Engineer: The target is a rhodanese-related sulfurtransferase from Sphingobacteriaceae.

Target sequence: MESISAIELKQRISNNDSLIMIDVRDNIEFHSFNIGGIHVPLGKLENYIEDCDLDKQDEIVVICQRGLRSKTAAVILLNKGFMNVRNLSGGLLALRKASMN

Starting minibinder: MSKVIKLLKEHNVEELERIYKGVYGEEGLRELREAVKIIVKVFKNSDKEDRIRILKALELTEEEIDKFIDDPEMVEKIAVAFLVEEVFKELNQ

Co-folded model of the target and the binder:
């Protein structure tokens, strides 16, 4: 499983790099706080993939709170033929920690 | 040998779950068990090509993939180890 660190993701966002983020947390979590991207709760991810416009070659970062649900999301995406999937290591908790000064 | 298989040689599934629960509590353990069920379900419903992709995503070597491609009970254990590996990284830092 390829991962992306919170520091690298923060840098990629700052640079306005072309990457797709999928946040797989539930509705309450996403609406309370998020960093944008596509919101698809984990239980709906398989159905989302069936109808989505995403290219199998696209760089996709999967995101959740701690990194566990997003690891599961990455397994689902890789199983469906997506080739460039990275899990945010430590999830949004790690990203928020890396953003604190 | 993959890090996942090394972890399973050093700890059984019950021990791995107990350690994970110790860090993240009952809610964390419930989340872990649900995630394992999803991975196993996807694996069981997959043909050989897709099973190879799943086992690669679980960080197995080619030799280990060949060994476990038709062994969903072992894949369940592998999924536990794969998901808890980050906890062991944090504890050993």
């Amino acid at each position: 499983m390829e991962s992306i660190s919170a520091i690298e993701l923060k840098q990629r966002i700052s640079n306005n790099d072309s990457l797709i983020m999928i946040d797989v947390r539930d509705n309450i979590e996403f609406h309370s706080f998020n960093i944008g991207g596509i919101h698809v709760p984990l239980g709906k991810l398989e159905n989302y993939i069936e109808d989505c416009d995403l290219d199998k070659q696209d760089e996709i970062v999967v995101i959740c709170q701690r990194g566990l649900r997003s690891k599961t999301a990455a397994v689902i995406l890789l199983n469906k033929g997506f080739m460039n999937v990275r899990n945010l290591s430590g999830g949004l908790l790690a990203l928020r920690k890396a953003s604190m000064n | 040998m993959s890090k996942v298989i090394k972890l399973l040689k050093e700890h059984n599934v019950e021990e791995l779950e107990r350690i994970y629960k110790g860090v993240y509590g009952e809610e964390g353990l419930r989340e872990l068990r649900e995630a394992v069920k999803i991975i196993v379900k996807v694996f069981k419903n997959s043909d050989k090509e897709d099973r190879i992709r799943i086992l690669k995503a679980l960080e197995l070597t080619e030799e280990e993939i060949d060994k476990f491609i038709d062994d969903p009970e072992m894949v369940e254990k592998i999924a536990v180890a794969f998901l808890v590996e980050e906890v062991f990284k944090e504890l050993n830092q």

Analyst: All structures and binding effects here come from computation, not experiment.

Engineer: The first trial pairs Tyr24Arg with Ala35Ile in the binder. Tyr24 rests against target Arg66, while Ala35 grazes target Leu68 and Thr72. What happens?

Analyst: Predicted affinity falls sharply, and no reliable pose emerges. Arginine may repel Arg66, or isoleucine may crowd the interface; the trial cannot separate them.

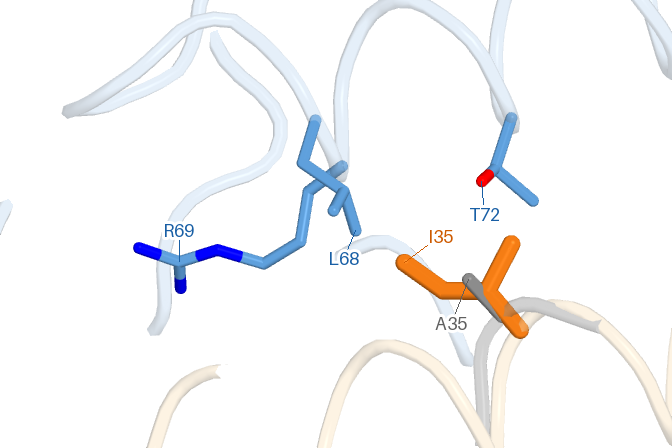
Ala35Ile, overlaid on the earlier pose, near target Leu68, Arg69 and Thr72, with the old side chain gray, the new one orange and target residues blue. Throughout, dashed lines are the polar contacts of just the one model drawn; the text follows the consensus of the predictions, so the two can differ.

Engineer: What about Ile54Arg? This helix 4 isoleucine lies against target Val75 and Asn79.

Analyst: It is predicted to be very harmful, leaving the binder's placement uncertain. Burying a charge beside the valine is probably costly.

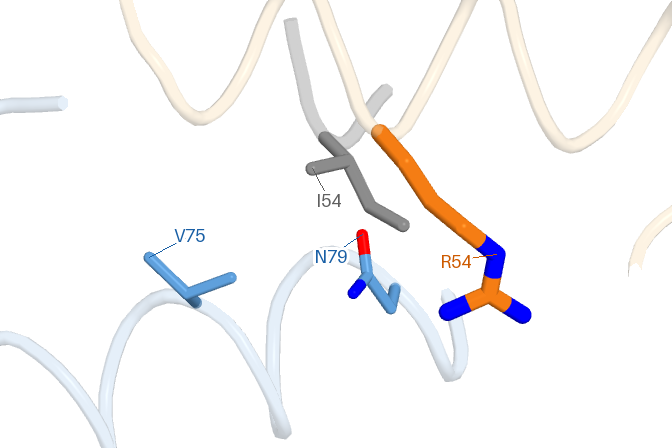
Ile54Arg beside target Val75 and Asn79.

Engineer: And Ile38Trp, in helix 3, where isoleucine contacts target Thr72 and Ile76?

Analyst: Predicted affinity is lower. Tryptophan keeps Ile76 and reaches target Gly43 and Glu46, but binder Val42 and Ser46 lose target Asn79. The ring's bulk may displace the helix.

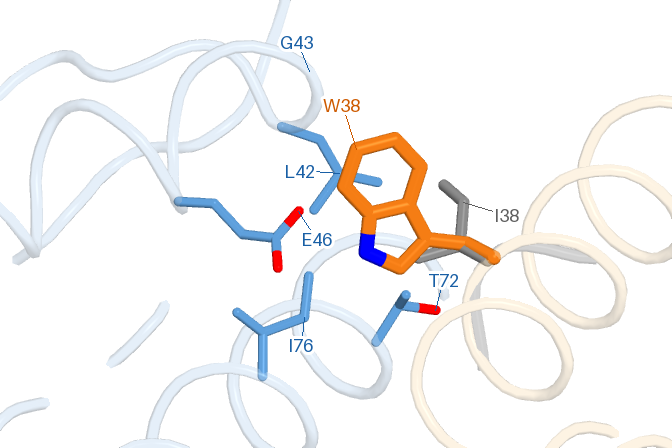
Ile38Trp among target Gly43, Glu46, Thr72 and Ile76.

Engineer: Leu58 in helix 4 only brushes target Val75. How does Leu58Met fare?

Analyst: Predicted affinity rises greatly, making this the best design so far. Methionine also hardly meets Val75. Binder Ala57 gains Val75 and Arg53 gains target Asn79, which binder Val42 and Ser46 release. The flexible side chain may let helix 4 settle differently, though its own contacts don't explain the gain.

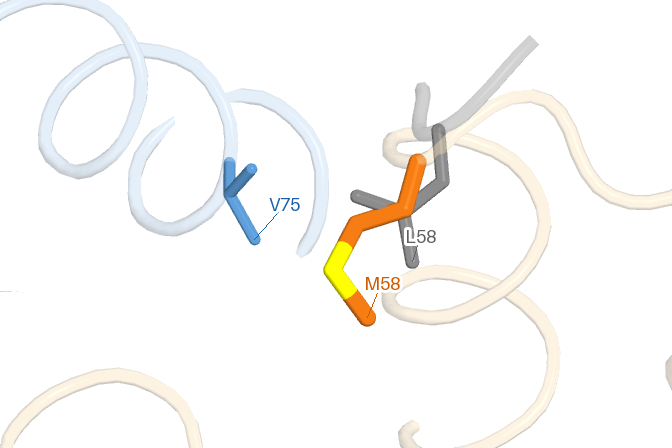
Leu58Met near target Val75.

Engineer: Keeping Met58, what does Asp50Lys do? Asp50, also in helix 4, skims target Asn79.

Analyst: It is computed to be favorable and is carried forward. Lys50 leans on Asn79 and forms a backbone hydrogen bond with it, while binder Val42 and Ser46 regain it. That grip seems to outweigh the nearby positive charge of target Lys80.

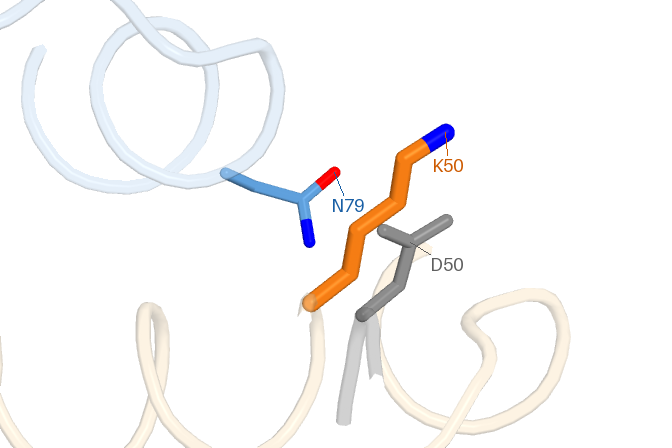
Asp50Lys beside target Asn79.

Engineer: Next is Leu83Phe, in helix 6. The leucine sits against target Leu68 and Lys71.

Analyst: Predicted affinity falls. Phenylalanine adds target Thr72, but binder Tyr20 loses Leu68, and binder Glu31 loses its salt bridge to target Arg69. The ring probably pushes its neighbors aside.

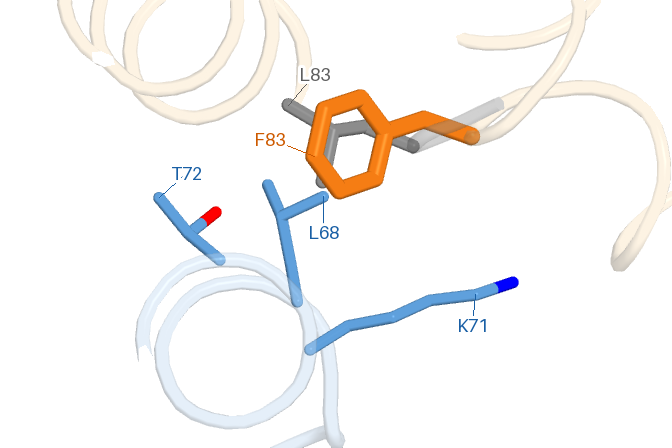
Leu83Phe with target Leu68, Lys71 and Thr72.

Engineer: How about Val42Gln with Glu85Ile? Val42 touches target Asn79, and Glu85 forms a salt bridge with target Lys71.

Analyst: The pair is computed to be strongly unfavorable. Gln42 hydrogen-bonds to target Glu46 and Asn79, but Ile85 scarcely reaches Lys71. The cost could lie in the lost salt bridge, the polar replacement for valine, or both.

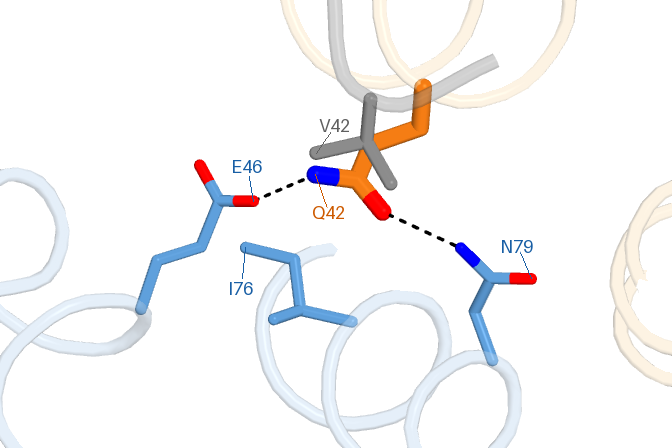
Val42Gln near target Glu46, Ile76 and Asn79.

Engineer: And Ile39Arg, where the helix 3 isoleucine covers target Thr72 and Val75?

Analyst: Predicted affinity is far lower. Arginine hydrogen-bonds to Thr72 and the backbone of target Lys71 but gives up Val75. Those bonds apparently cannot repay replacing nonpolar contact with a charge.

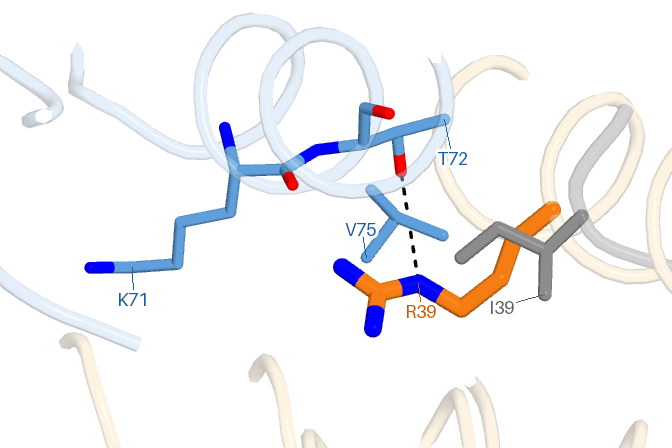
Ile39Arg with target Lys71, Thr72 and Val75.

Engineer: Binder Phe82 contacts target Met1 and Lys71, with a backbone hydrogen bond to the lysine. What does Phe82Trp give?

Analyst: A large fall in predicted affinity. Tryptophan retains those contacts and adds target Val75, but binder Ile39 loses target Thr72, and binder Arg53 loses its hydrogen bond to target Asn79. The larger ring may wedge the surfaces apart.

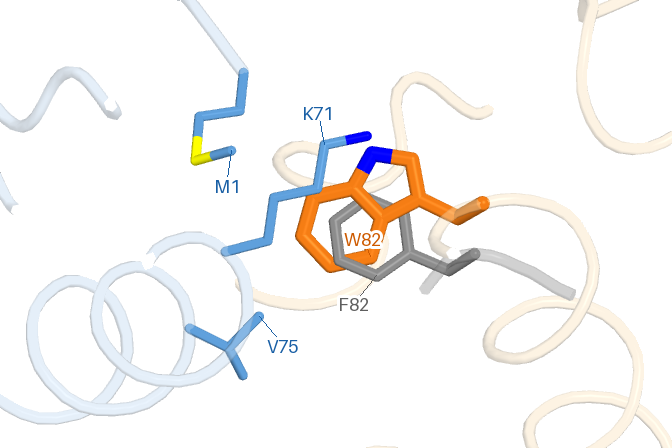
Phe82Trp among target Met1, Lys71 and Val75.

Engineer: What about Ala35Asn with Val42Leu? Along helix 3, Ala35 just reaches target Leu68 and Thr72, and Val42 meets target Asn79.

Analyst: Predicted affinity is higher, so both join Met58 and Lys50 in the best design so far. Asn35 fits against target Leu68, Arg69 and Thr72, hydrogen-bonding to the threonine. Binder Leu42 spans target Val75, Ile76 and Asn79. Both plausibly fill spare room, but neither can be credited alone.

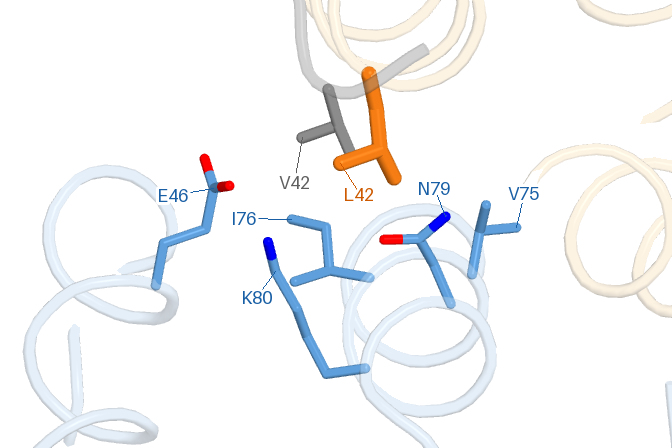
Val42Leu near target Val75, Ile76 and Asn79.

Engineer: From there, Tyr24Glu with Glu86Pro? Tyr24 lies along target Arg66, and Glu86 hydrogen-bonds to target Ser89.

Analyst: Predicted affinity is about the same, and neither is kept. Glu24 makes a salt bridge with Arg66, while Pro86 loses Ser89 and binder Leu83 loses target Lys71. These changes may cancel, or simply matter little.

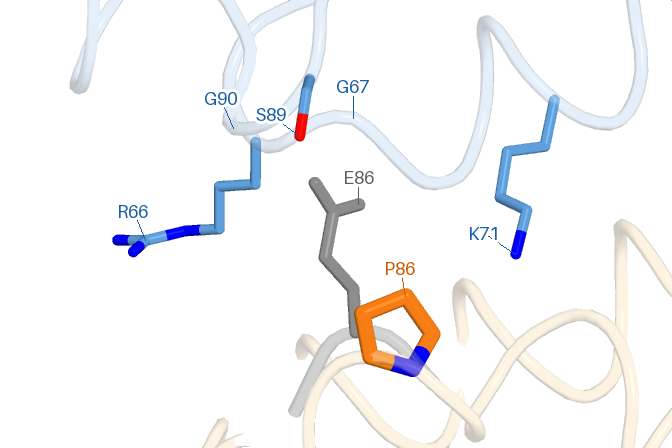
Glu86Pro near target Lys71 and Ser89.

Engineer: Suppose Tyr24Glu, at that Arg66 contact, comes with Glu59Gly. Glu59, in a loop, hydrogen-bonds to the backbone of target Met1.

Analyst: The combination is predicted to be harmless, but is not adopted. The salt bridge forms again, and Gly59 makes no lasting contact. The loop's hydrogen bond seems dispensable in this pairing.

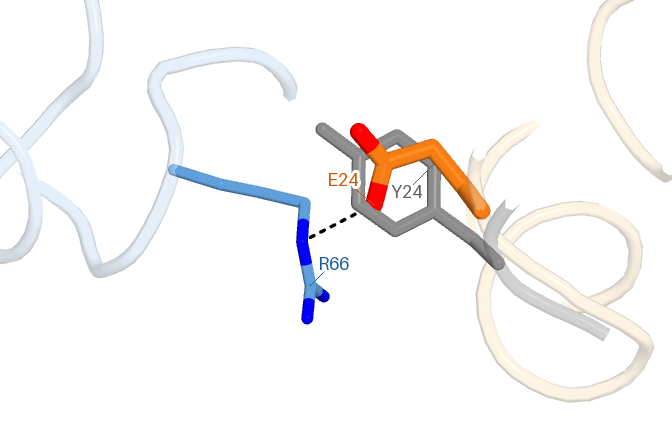
Tyr24Glu beside target Arg66.

Engineer: And Arg53Ala with Leu83Pro? Arg53 touches target Leu78 and Asn79, hydrogen-bonding to the latter's backbone, and Leu83 touches target Leu68 and Lys71.

Analyst: Predicted affinity falls steeply. Both positions lose nearly all contact, and binder Asn35 loses its hydrogen bond to target Thr72. Proline may also distort helix 6, though each mutation's share is unknown.

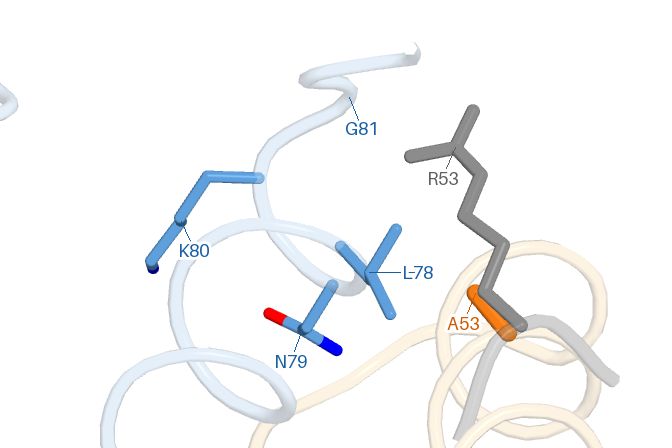
Arg53Ala near target Leu78 and Asn79.

Engineer: What does Tyr24Gly do alone, where the ring meets target Arg66?

Analyst: Predicted affinity hardly moves, and tyrosine stays. Glycine has no stable target contact, while binder Glu86 picks up target Lys71. The ring apparently contributes little.

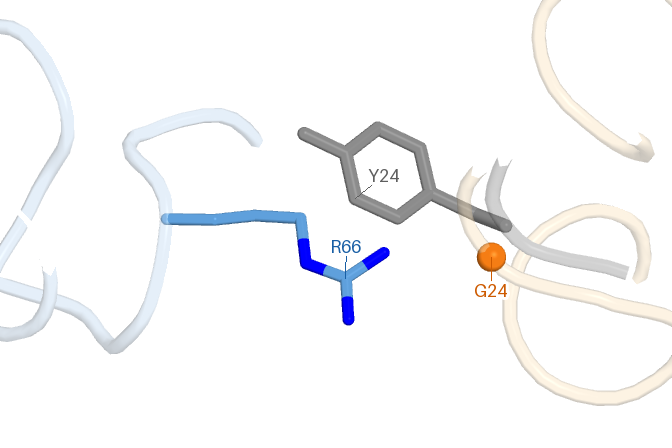
Tyr24Gly beside target Arg66.

Engineer: How about Tyr24Gln with Glu86Met, at the contacts with target Arg66 and Ser89?

Analyst: They are computed to be roughly neutral, leaving the best design so far unchanged. Gln24 only grazes Arg66, and Met86 trades Ser89 for target Gly67 and Leu68. Both positions look tolerant.

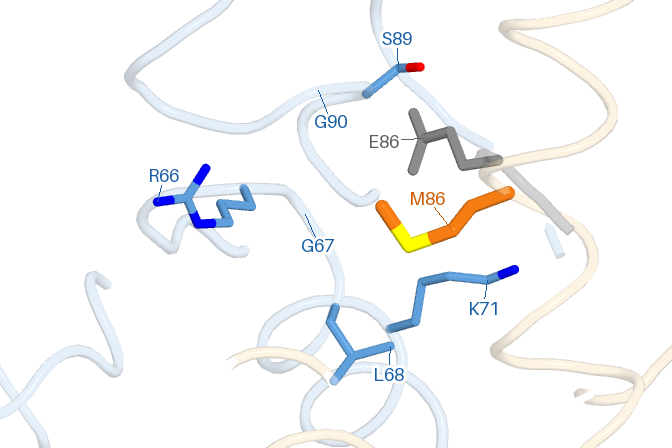
Glu86Met near target Gly67, Leu68 and Ser89.

Engineer: Ser46, in a binder loop, hydrogen-bonds to target Asn79. What happens with Ser46Leu?

Analyst: It is predicted to be harmful. Leucine's side chain cannot make that bond. Binder Lys50 also loses its hydrogen bond to Asn79, and binder Leu42 leaves target Val75 and Asn79, suggesting that serine organizes this cluster.

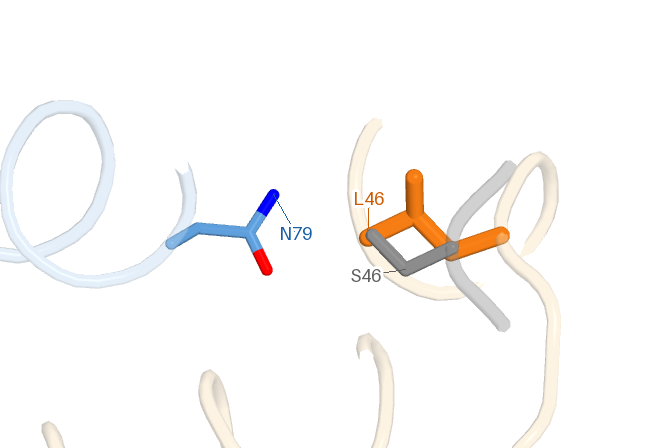
Ser46Leu beside target Asn79.

Engineer: And Ala57Met? Ala57 nestles against target Val75 and Leu78 and shares a backbone hydrogen bond with target Met1.

Analyst: Predicted affinity is lower. Methionine keeps these and adds packing against target Met1 and Ala74, but binder Arg53 no longer rests on target Leu78 and Asn79, and binder Lys50 loses its hydrogen bond. The extra bulk probably lifts helix 4.

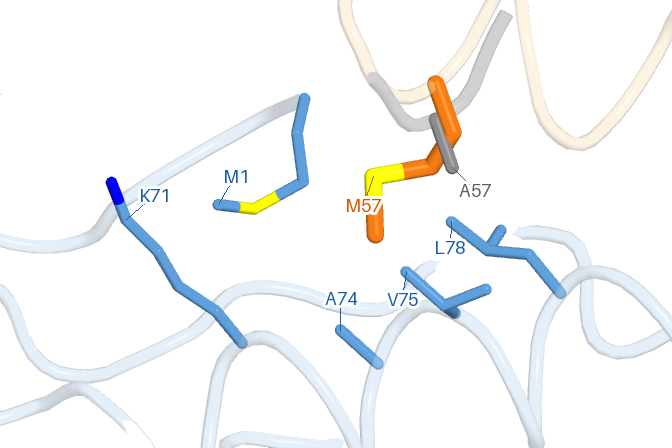
Ala57Met among target Met1, Ala74, Val75 and Leu78.

Engineer: Which design is best overall?

Analyst: The one carrying Ala35Asn, Val42Leu, Asp50Lys and Leu58Met. Its predicted affinity is far higher than the starting design's, and its interface is modelled with confidence.

Final sequence: MSKVIKLLKEHNVEELERIYKGVYGEEGLRELRENVKIIVKLFKNSDKEKRIRILKAMELTEEEIDKFIDDPEMVEKIAVAFLVEEVFKELNQ

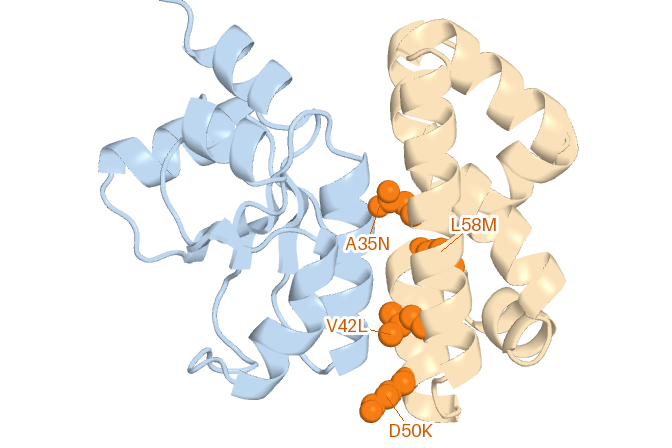
The final complex, with the target pale blue, the binder pale orange and side chains that differ from the start as orange spheres.

Engineer: What does this target want from a binder?

Analyst: The predictions favor a snug, largely nonpolar fit along the target's helical surface from Leu68 to Asn79. On the binder, that means Ile38, Ile39, Leu42, Ile54, Phe82 and Leu83, with a small Ala57 and with Met58 just behind the contact surface. They also favor well-placed polar groups: binder Ser46, Lys50 and Arg53 around target Asn79, binder Asn35 at target Thr72, and probably glutamates facing target Arg69 and Lys71. Binder position 24 looks permissive, as do 59 and 86, though those two change only in pairs.

The predictions disfavor arginine at binder positions 39 and 54, leucine at 46, and extra bulk at 38, 57, 82 and 83, where a larger side chain gains contacts of its own while others lose theirs.